Engineer: What surface of the target does the binder cover?

Analyst: The target is the cytoplasmic chaperone TorD from Gammaproteobacteria, and the antibody Fv covers a largely nonpolar helical patch and the loops beside it. Every structure and outcome here is a model's prediction, untested by experiment.

Engineer: The target sequence is: MTREEALNTAVKIVGGQTALANALSVKTGRGIRQQHIWNWLNRDGGLPAAYAPLVQSLCEEYGGSISCHDLCPEFYPMGASEPVSAN

The starting heavy and light chains, each numbered sequentially, are: VH: QVQLQQPGADLVRPGVSVKLSCKASGYTFTLYIINWVKQRPGQGLEWIGMIQPYVDLRRLSQKFKDKATLTVDKSSSTAYMQLSSPTSEDSAVYYCARMAIETGAFDYWGQGTLVTVSA VL: DIVLTQSPASLTVSLGQRATISCRASKSLSRSGSNTLEWYQQKPGQPPKLLIYRFSNLASGIPARFSGSGSRTDFTLTINPVEADDVATYYCQQTLQLPATFGGGTKLEIK

This is the structural model for those sequences.
Amino acid sequence: MTREEALNTAVKIVGGQTALANALSVKTGRGIRQQHIWNWLNRDGGLPAAYAPLVQSLCEEYGGSISCHDLCPEFYPMGASEPVSAN
Amino acid sequence: QVQLQQPGADLVRPGVSVKLSCKASGYTFTLYIINWVKQRPGQGLEWIGMIQPYVDLRRLSQKFKDKATLTVDKSSSTAYMQLSSPTSEDSAVYYCARMAIETGAFDYWGQGTLVTVSA
Amino acid sequence: DIVLTQSPASLTVSLGQRATISCRASKSLSRSGSNTLEWYQQKPGQPPKLLIYRFSNLASGIPARFSGSGSRTDFTLTINPVEADDVATYYCQQTLQLPATFGGGTKLEIK
């Protein structure tokens, strides 16, 4: 699964790019718009690493599962830097 | 004005856990990951771990997984790091630092807390 | 873990000269055409201060005499010209992957 595929999975779980942008805006207090999500998917090579924990949490709220490792596999490697368990 | 406020010093007895604080102001606390960094006297910087305050997501370096516990209090915009079972090896300055959302750089740092573990 | 090796460990220069500090990574830091390597300045008794982010971008408020260059595994911080205020220890850091490791530091002194 590529970073872009993982982000697109998160978009589907939350209910669309606009829905994800709105939910992230609520969590961050920033004006995140659908265009930001589109740019991450199509221009920027995926989600910025600092957003990954918020997106993971949002997906869990919507009954889905996408991890920080899925979203940003280089920054959040499996097992090496985590406490007893992976997220 | 972004600030991360840390107490200047904390004197700690061996084996008695200590909880270090990092109070954030001047920005939306829940937006930014807080990192913790150790620096022993006259030595370099060592990354301890990070916490995302809104979702309480934590990552620790393997070296510190059994030594440090990271928490936040969102209502007071304060991040905490607890050191368990301190020894003389834990005597150091401990910094908190904010991670810039778009770049991942540590753009703002606290002044650091000097922890001294007395025998 | 990504190991960052800085050289030299210490450097003494005259005012007005160029100072060059090297940071070499044990793994390529390139991702999507960018390199996640930061430079910090630390003066005695102070926290580190961000100088350069993403290997070559000058942080806000940092004078243009500081610059960063490099790619993949080999990165350089350049201070030109060196001023008295630049006496400090300089650290590189990678933020490609956790743990977000630092280099060992380079101490800059003035003759």
């Amino acid at each position: 699964m590529t970073r872009e595929e993982a982000l697109n999975t998160a978009v589907k779980i939350v209910g669309g790019q606009t829905a994800l942008a709105n939910a992230l805006s609520v969590k961050t207090g920033r004006g995140i718009r659908q265009q930001h999500i589109w740019n991450w998917l199509n221009r920027d090579g995926g989600l910025p690493a600092a957003y990954a924990p918020l997106v993971q949490s949002l997906c869990e709220e919507y009954g889905g599962s996408i991890s920080c490792h899925d979203l940003c596999p280089e920054f959040y490697p499996m097992g090496a830097s985590e406490p007893v368990s992976a997220n | 004005q972004v600030q991360l406020q840390q107490p200047g010093a904390d004197l700690v007895r061996p084996g008695v856990s200590v909880k270090l604080s990092c109070k954030a102001s001047g920005y939306t606390f829940t937006l930014y990951i807080i990192n913790w960094v150790k620096q022993r006297p006259g030595q370099g910087l060592e990354w301890i771990g990070m916490i995302q305050p809104y979702v309480d997501l934590r990552r620790l370096s393997q070296k510190f997984k059994d030594k440090a516990t990271l928490t936040v209090d969102k209502s007071s915009s304060t991040a905490y790091m607890q050191l368990s079972s301190p020894t003389s090896e834990d005597s150091a300055v401990y910094y908190c630092a904010r991670m810039a959302i778009e770049t991942g750089a540590f753009d703002y740092w606290g002044q650091g807390t000097l922890v001294t573990v007395s025998a | 873990d990504i190991v960052l090796t800085q050289s030299p460990a210490s450097l003494t220069v005259s005012l007005g000269q160029r100072a060059t500090i090297s940071c070499r990574a044990s793994k390529s830091l390139s991702r999507s055409g960018s390199n996640t390597l930061e430079w910090y300045q630390q003066k005695p008794g102070q926290p580190p201060k961000l100088l350069i982010y993403r290997f070559s971008n000058l942080a806000s408020g940092i004078p243009a005499r500081f610059s960063g260059s490099g790619s993949r595994t080999d990165f350089t911080l350049t201070i030109n010209p060196v001023e008295a205020d630049d006496v400090a220890t300089y650290y590189c850091q990678q933020t490609l992957q956790l743990p977000a490791t630092f280099g060992g530091g380079t101490k800059l002194e003035i003759k």

The first change is heavy T28L, in CDR-H1, where threonine grazes the target's own Thr28. Does it leave predicted binding unchanged?

Analyst: Yes, essentially. Leucine only brushes target Thr28 and Gly29, while heavy Ile101 loses target Arg30. The position seems too peripheral to bury a greasy side chain. The starting design remains the incumbent.

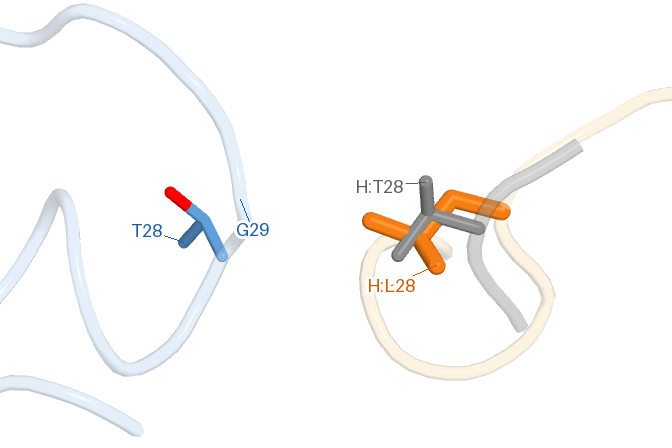
Heavy T28L beside target Thr28 and Gly29, with the old side chain gray, the new one orange and target residues blue. In every panel, a dashed line is a polar contact in that particular model; a bond that most other predictions lack is treated as absent in the text.

Engineer: Next is heavy R59Y+E102F. Arg59 skims target Cys68, Tyr76 and Ser81 to Pro83; Glu102 skims target Pro48 and Tyr51. True or false: predicted binding weakens.

Analyst: True, so both are dropped. Tyr59 meets target Ala80 and Phe102 meets target Pro48, but heavy Ile33 loses target Ala50 and light Arg31 loses target Arg3. Two rings replacing charged residues may unsettle the fit, though neither can be blamed alone.

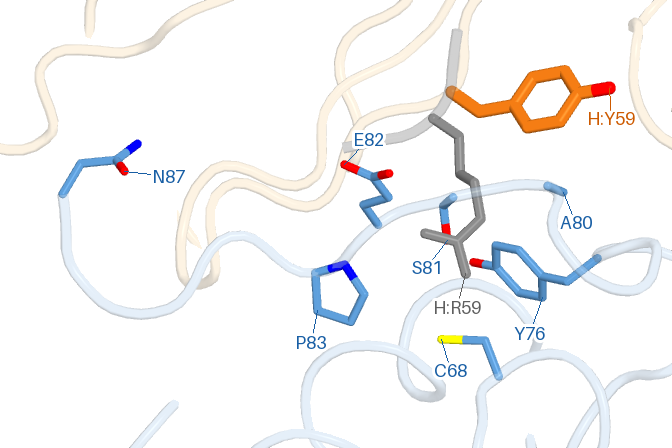
Heavy R59Y near target Tyr76, Ala80 and Ser81.

Engineer: Heavy Ile101 rests on target Arg30, Ala50 and Tyr51, and light Arg31 lies against the like-charged target Arg3. Which way does modelled binding move with heavy I101V + light R31T?

Analyst: It stays about flat, and the incumbent stands. Val101 keeps Ala50 and Tyr51 but loses Arg30, Thr31 barely reaches target Glu74, and heavy Leu31 picks up Tyr51. Relieved repulsion might offset lost packing, or both might matter little.

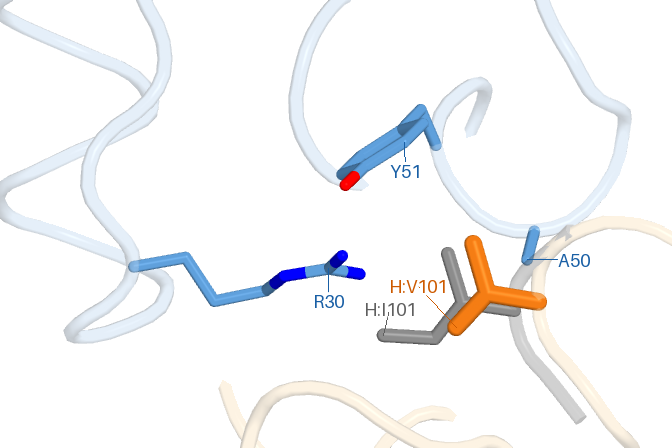
Heavy I101V with target Arg30, Ala50 and Tyr51.

Engineer: Heavy Tyr54 sits on target Lys27 and Leu54. Light Leu96 touches target Glu74 and makes a backbone hydrogen bond with target Phe75. Predict how heavy Y54L + light L96A shifts affinity.

Analyst: Predicted affinity rises, making this variant the incumbent. Heavy Leu54 keeps both partners, while Ala96 loses the hydrogen bond, and contacts with target Ala50, Arg30 and Arg3 loosen elsewhere. Leucine may fit its nonpolar site better, but the contacts don't explain the gain, and neither change is isolated.

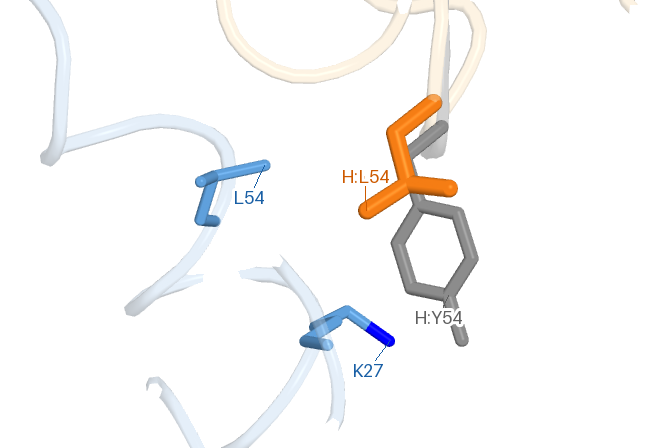
Heavy Y54L against target Lys27 and Leu54.

Engineer: In CDR-H2, Gln52 covers target Pro53 and Leu54, and Arg58 brushes target Pro83 to Ser85. What does heavy Q52L+R58Q do to expected affinity?

Analyst: It reduces it sharply, so neither is kept. The binder shifts: Leu52 holds only Pro53, Gln58 settles on Pro83, and heavy Val55 loses target Ser57. The loop's fit against the helix probably suffers.

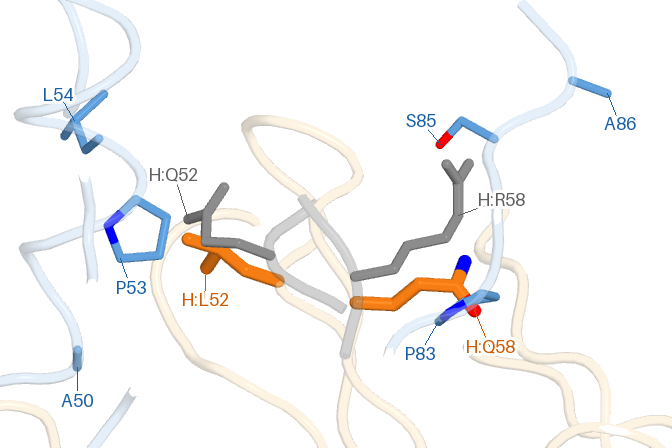
Heavy Q52L+R58Q near target Pro53, Leu54 and Pro83.

Engineer: Heavy Leu57 now contacts target Pro53 and Cys68, with Arg58 still at the fringe. True or false: relative to the incumbent, heavy L57T+R58L favors binding in the model.

Analyst: False; it is predicted to disfavor binding and is discarded. The pose moves, Thr57 loses Cys68, and Leu58 only grazes target Ser81 and Glu82. Threonine may be too short and polar for that site, although losing the arginine could contribute.

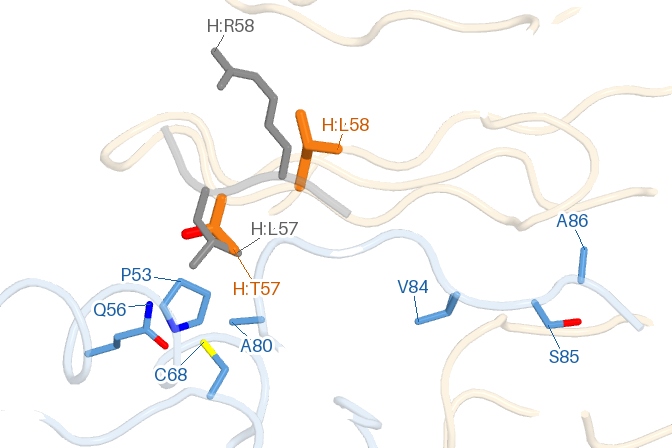
Heavy L57T+R58L near target Pro53, Cys68 and Val84.

Engineer: Heavy Ile33 lightly touches target Ala50, Pro53 and Tyr76. Light Leu98 lies on target Phe75 and Tyr76, bonding backbone to backbone with Phe75. Does heavy I33L + light L98P leave predicted binding unchanged?

Analyst: No, it falls steeply, and the incumbent stays. The model finds no reliable placement for the binder. Proline lacks an amide hydrogen and constrains the loop, so it could break the backbone pairing, but I33L may share the blame.

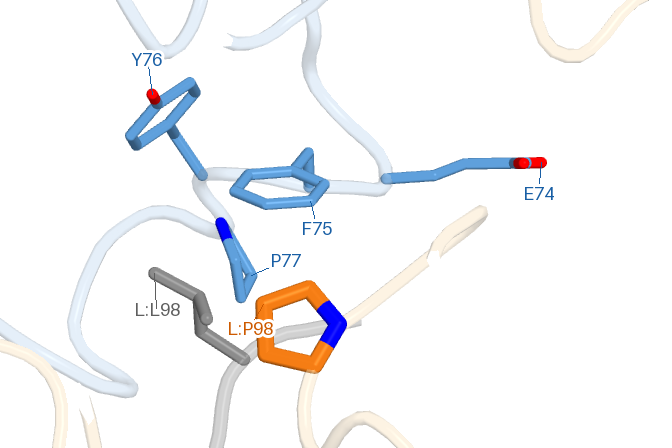
Light L98P beside target Glu74, Phe75, Tyr76 and Pro77.

Engineer: Heavy Met50 leans on target Tyr76, and heavy Gln52 on target Pro53 and Leu54. True or false: heavy M50L+Q52W makes a weaker predicted binder.

Analyst: True, much weaker, so we keep neither. The docking is too uncertain to read new contacts. Tryptophan may crowd the helix, and branched leucine may fit less easily than flexible methionine.

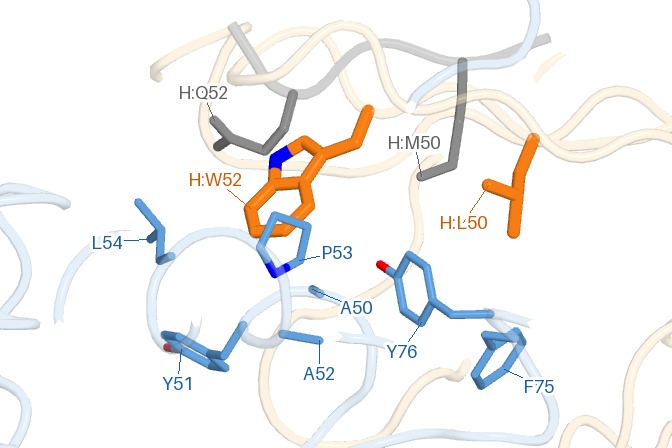
Heavy M50L+Q52W near target Pro53, Leu54 and Tyr76.

Engineer: Heavy Met99, in CDR-H3, contacts target Ala50 and Phe75, while light Ala96 skims target Glu74 and Phe75. Where does computed binding go with heavy M99E + light A96L?

Analyst: Far downward, and the pair is rejected. No trustworthy pose emerges. Burying a carboxylate against nonpolar residues is costly, so I suspect Glu99, particularly as the starting design accommodates light Leu96.

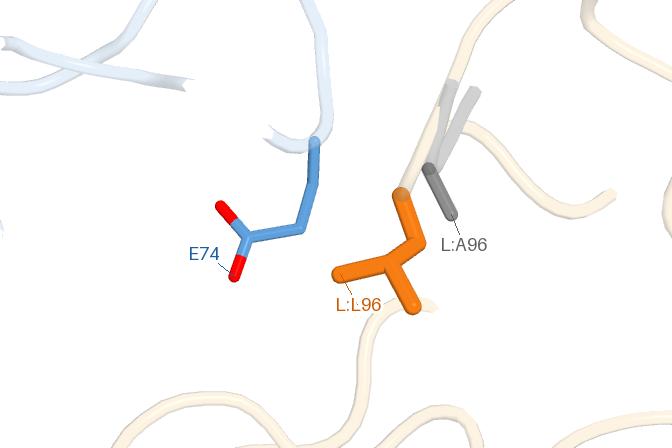
Light A96L next to target Glu74.

Engineer: Light Gln97 lies against target Glu74 and Pro77. Predict the effect of light Q97L on affinity.

Analyst: Affinity is expected to drop, so glutamine stays. Leucine touches the same residues, leaving the loss unexplained by contacts. A polar amide may be the better neighbor for a glutamate.

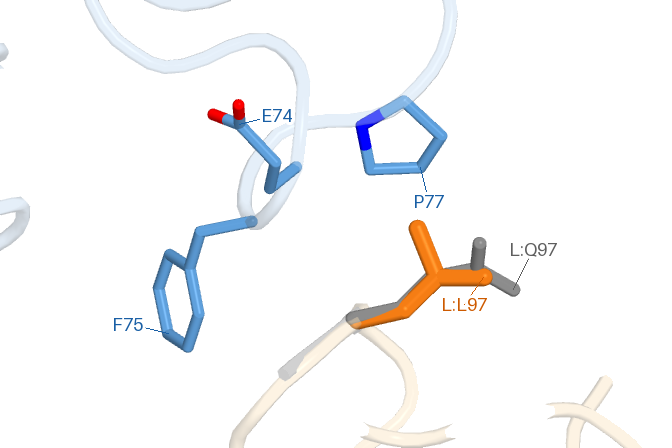
Light Q97L with target Glu74, Phe75 and Pro77.

Engineer: What does heavy L57F do to predicted affinity, given that the leucine touches target Pro53 and Cys68?

Analyst: It raises it, and this variant becomes the incumbent. Phenylalanine keeps both contacts and adds target Tyr76. The larger ring probably fills the nonpolar space among the three, consistent with the earlier loss in the variant carrying threonine here.

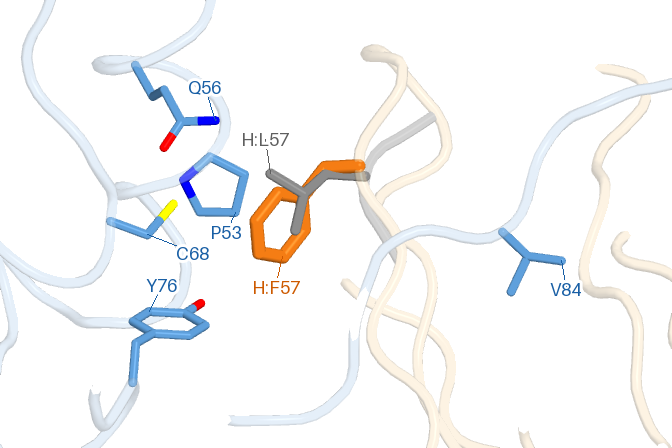
Heavy L57F among target Pro53, Cys68 and Tyr76.

Engineer: Heavy Leu31 rests on target Thr28 and Arg30, and light Ala96 still skims target Glu74 and Phe75. True or false: heavy L31Y + light A96L favors modelled binding over the incumbent.

Analyst: True, and both carry forward. Tyr31 spreads over target Lys27, Thr28 and Gly29, and Leu96 restores the backbone bond with Phe75, although light Arg31 again nears the positive target Arg3. Either change could supply the gain. Leu96's presence here strengthens the earlier suspicion of Glu99.

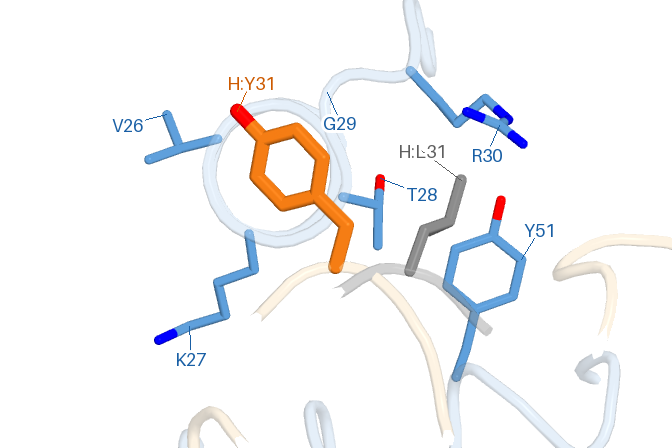
Heavy L31Y beside target Lys27, Thr28, Gly29 and Arg30.

Engineer: Heavy Arg59 now rests on target Ser81. Does heavy R59V leave predicted binding unchanged?

Analyst: Yes, near enough, so arginine stays. Valine contacts target Tyr76 and Ala80 instead. Apparently the charge is dispensable here, and nonpolar contact earns nothing extra.

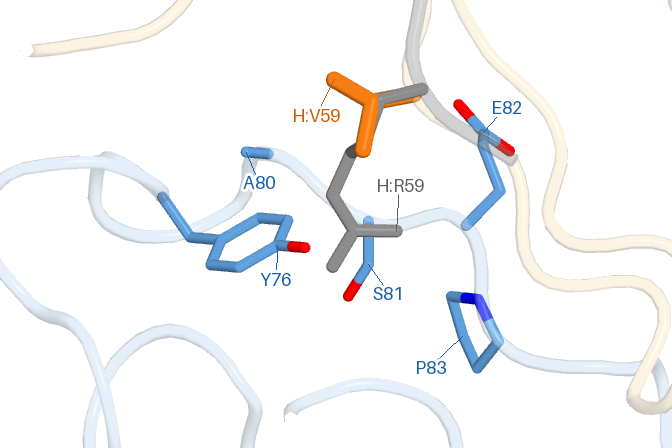
Heavy R59V near target Tyr76, Ala80 and Ser81.

Engineer: Heavy Leu54 contacts target Lys27 and Leu54, and heavy Arg58 grazes target Glu82 to Ser85. True or false: heavy L54R+R58Y weakens expected binding.

Analyst: False; the prediction barely shifts, and the incumbent holds. Arg54 keeps both partners and hydrogen-bonds to Lys27's backbone, but approaches its positive charge. Tyr58 meets target Pro83, while heavy Val55 loses target Leu54. Gains and costs may cancel.

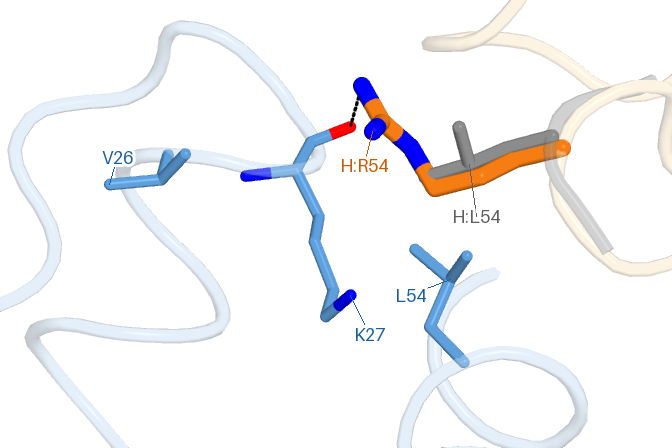
Heavy L54R with target Val26, Lys27 and Leu54.

Engineer: Light Leu98 still covers target Phe75 and Tyr76 and pairs with Phe75's backbone. Which direction does predicted binding take with light L98Y?

Analyst: Steeply downward, so leucine stays. Tyrosine's backbone bond moves to target Glu74, and it packs against Phe75 and Pro77, losing Tyr76. The heavy chain gains contacts with target Phe75 and Ala80 but loosens at target Ala50 and Leu54, and heavy Arg98 approaches the like-charged target Arg30. The bulky ring probably pushes the interface out of register.

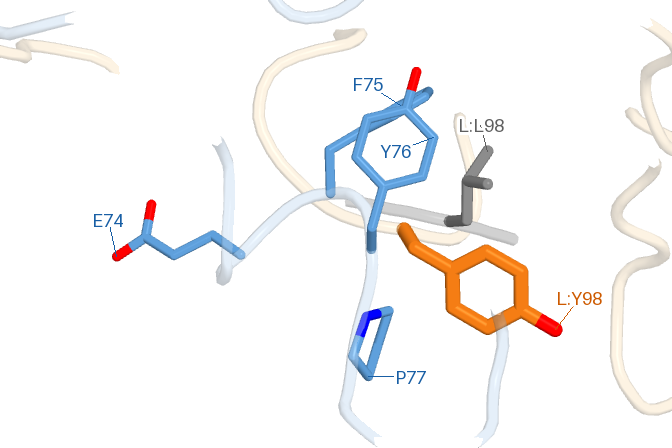
Light L98Y against target Glu74, Phe75, Tyr76 and Pro77.

Engineer: Which design is best overall?

Analyst: The one carrying heavy L31Y+Y54L+L57F, with light Leu96 restored. It is predicted to bind far better than the start, with a confidently modelled interface. Its sequences are: VH: QVQLQQPGADLVRPGVSVKLSCKASGYTFTYYIINWVKQRPGQGLEWIGMIQPLVDFRRLSQKFKDKATLTVDKSSSTAYMQLSSPTSEDSAVYYCARMAIETGAFDYWGQGTLVTVSA VL: DIVLTQSPASLTVSLGQRATISCRASKSLSRSGSNTLEWYQQKPGQPPKLLIYRFSNLASGIPARFSGSGSRTDFTLTINPVEADDVATYYCQQTLQLPATFGGGTKLEIK

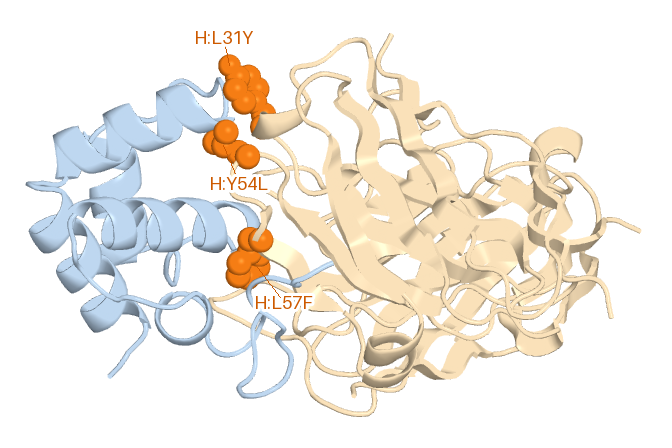
The final complex, target pale blue and binder pale orange, with side chains that differ from the start as orange spheres.

Engineer: What does this target want from a binder?

Analyst: The predictions favor nonpolar packing around target Pro53, Phe75 and Tyr76, supported by backbone bonds from light Leu96 and Leu98 to Phe75. The clearest single-change preferences are phenylalanine at heavy 57, leucine over tyrosine at light 98, and glutamine over leucine at light 97. Heavy Tyr31 and Leu54 look suitable around target Lys27, though each arrives with another change. In the final model, heavy Tyr32 hydrogen-bonds to target Arg30 and heavy Glu102 forms a salt bridge with it.

The predictions also favor keeping heavy Met50, Gln52 and Met99. On the evidence of paired changes, avoid charge at heavy 99, leucine or tryptophan at heavy 52, a small polar residue at heavy 57, and proline at light 98. Adding nonpolar side chains at heavy 28 or 59 brings no predicted benefit.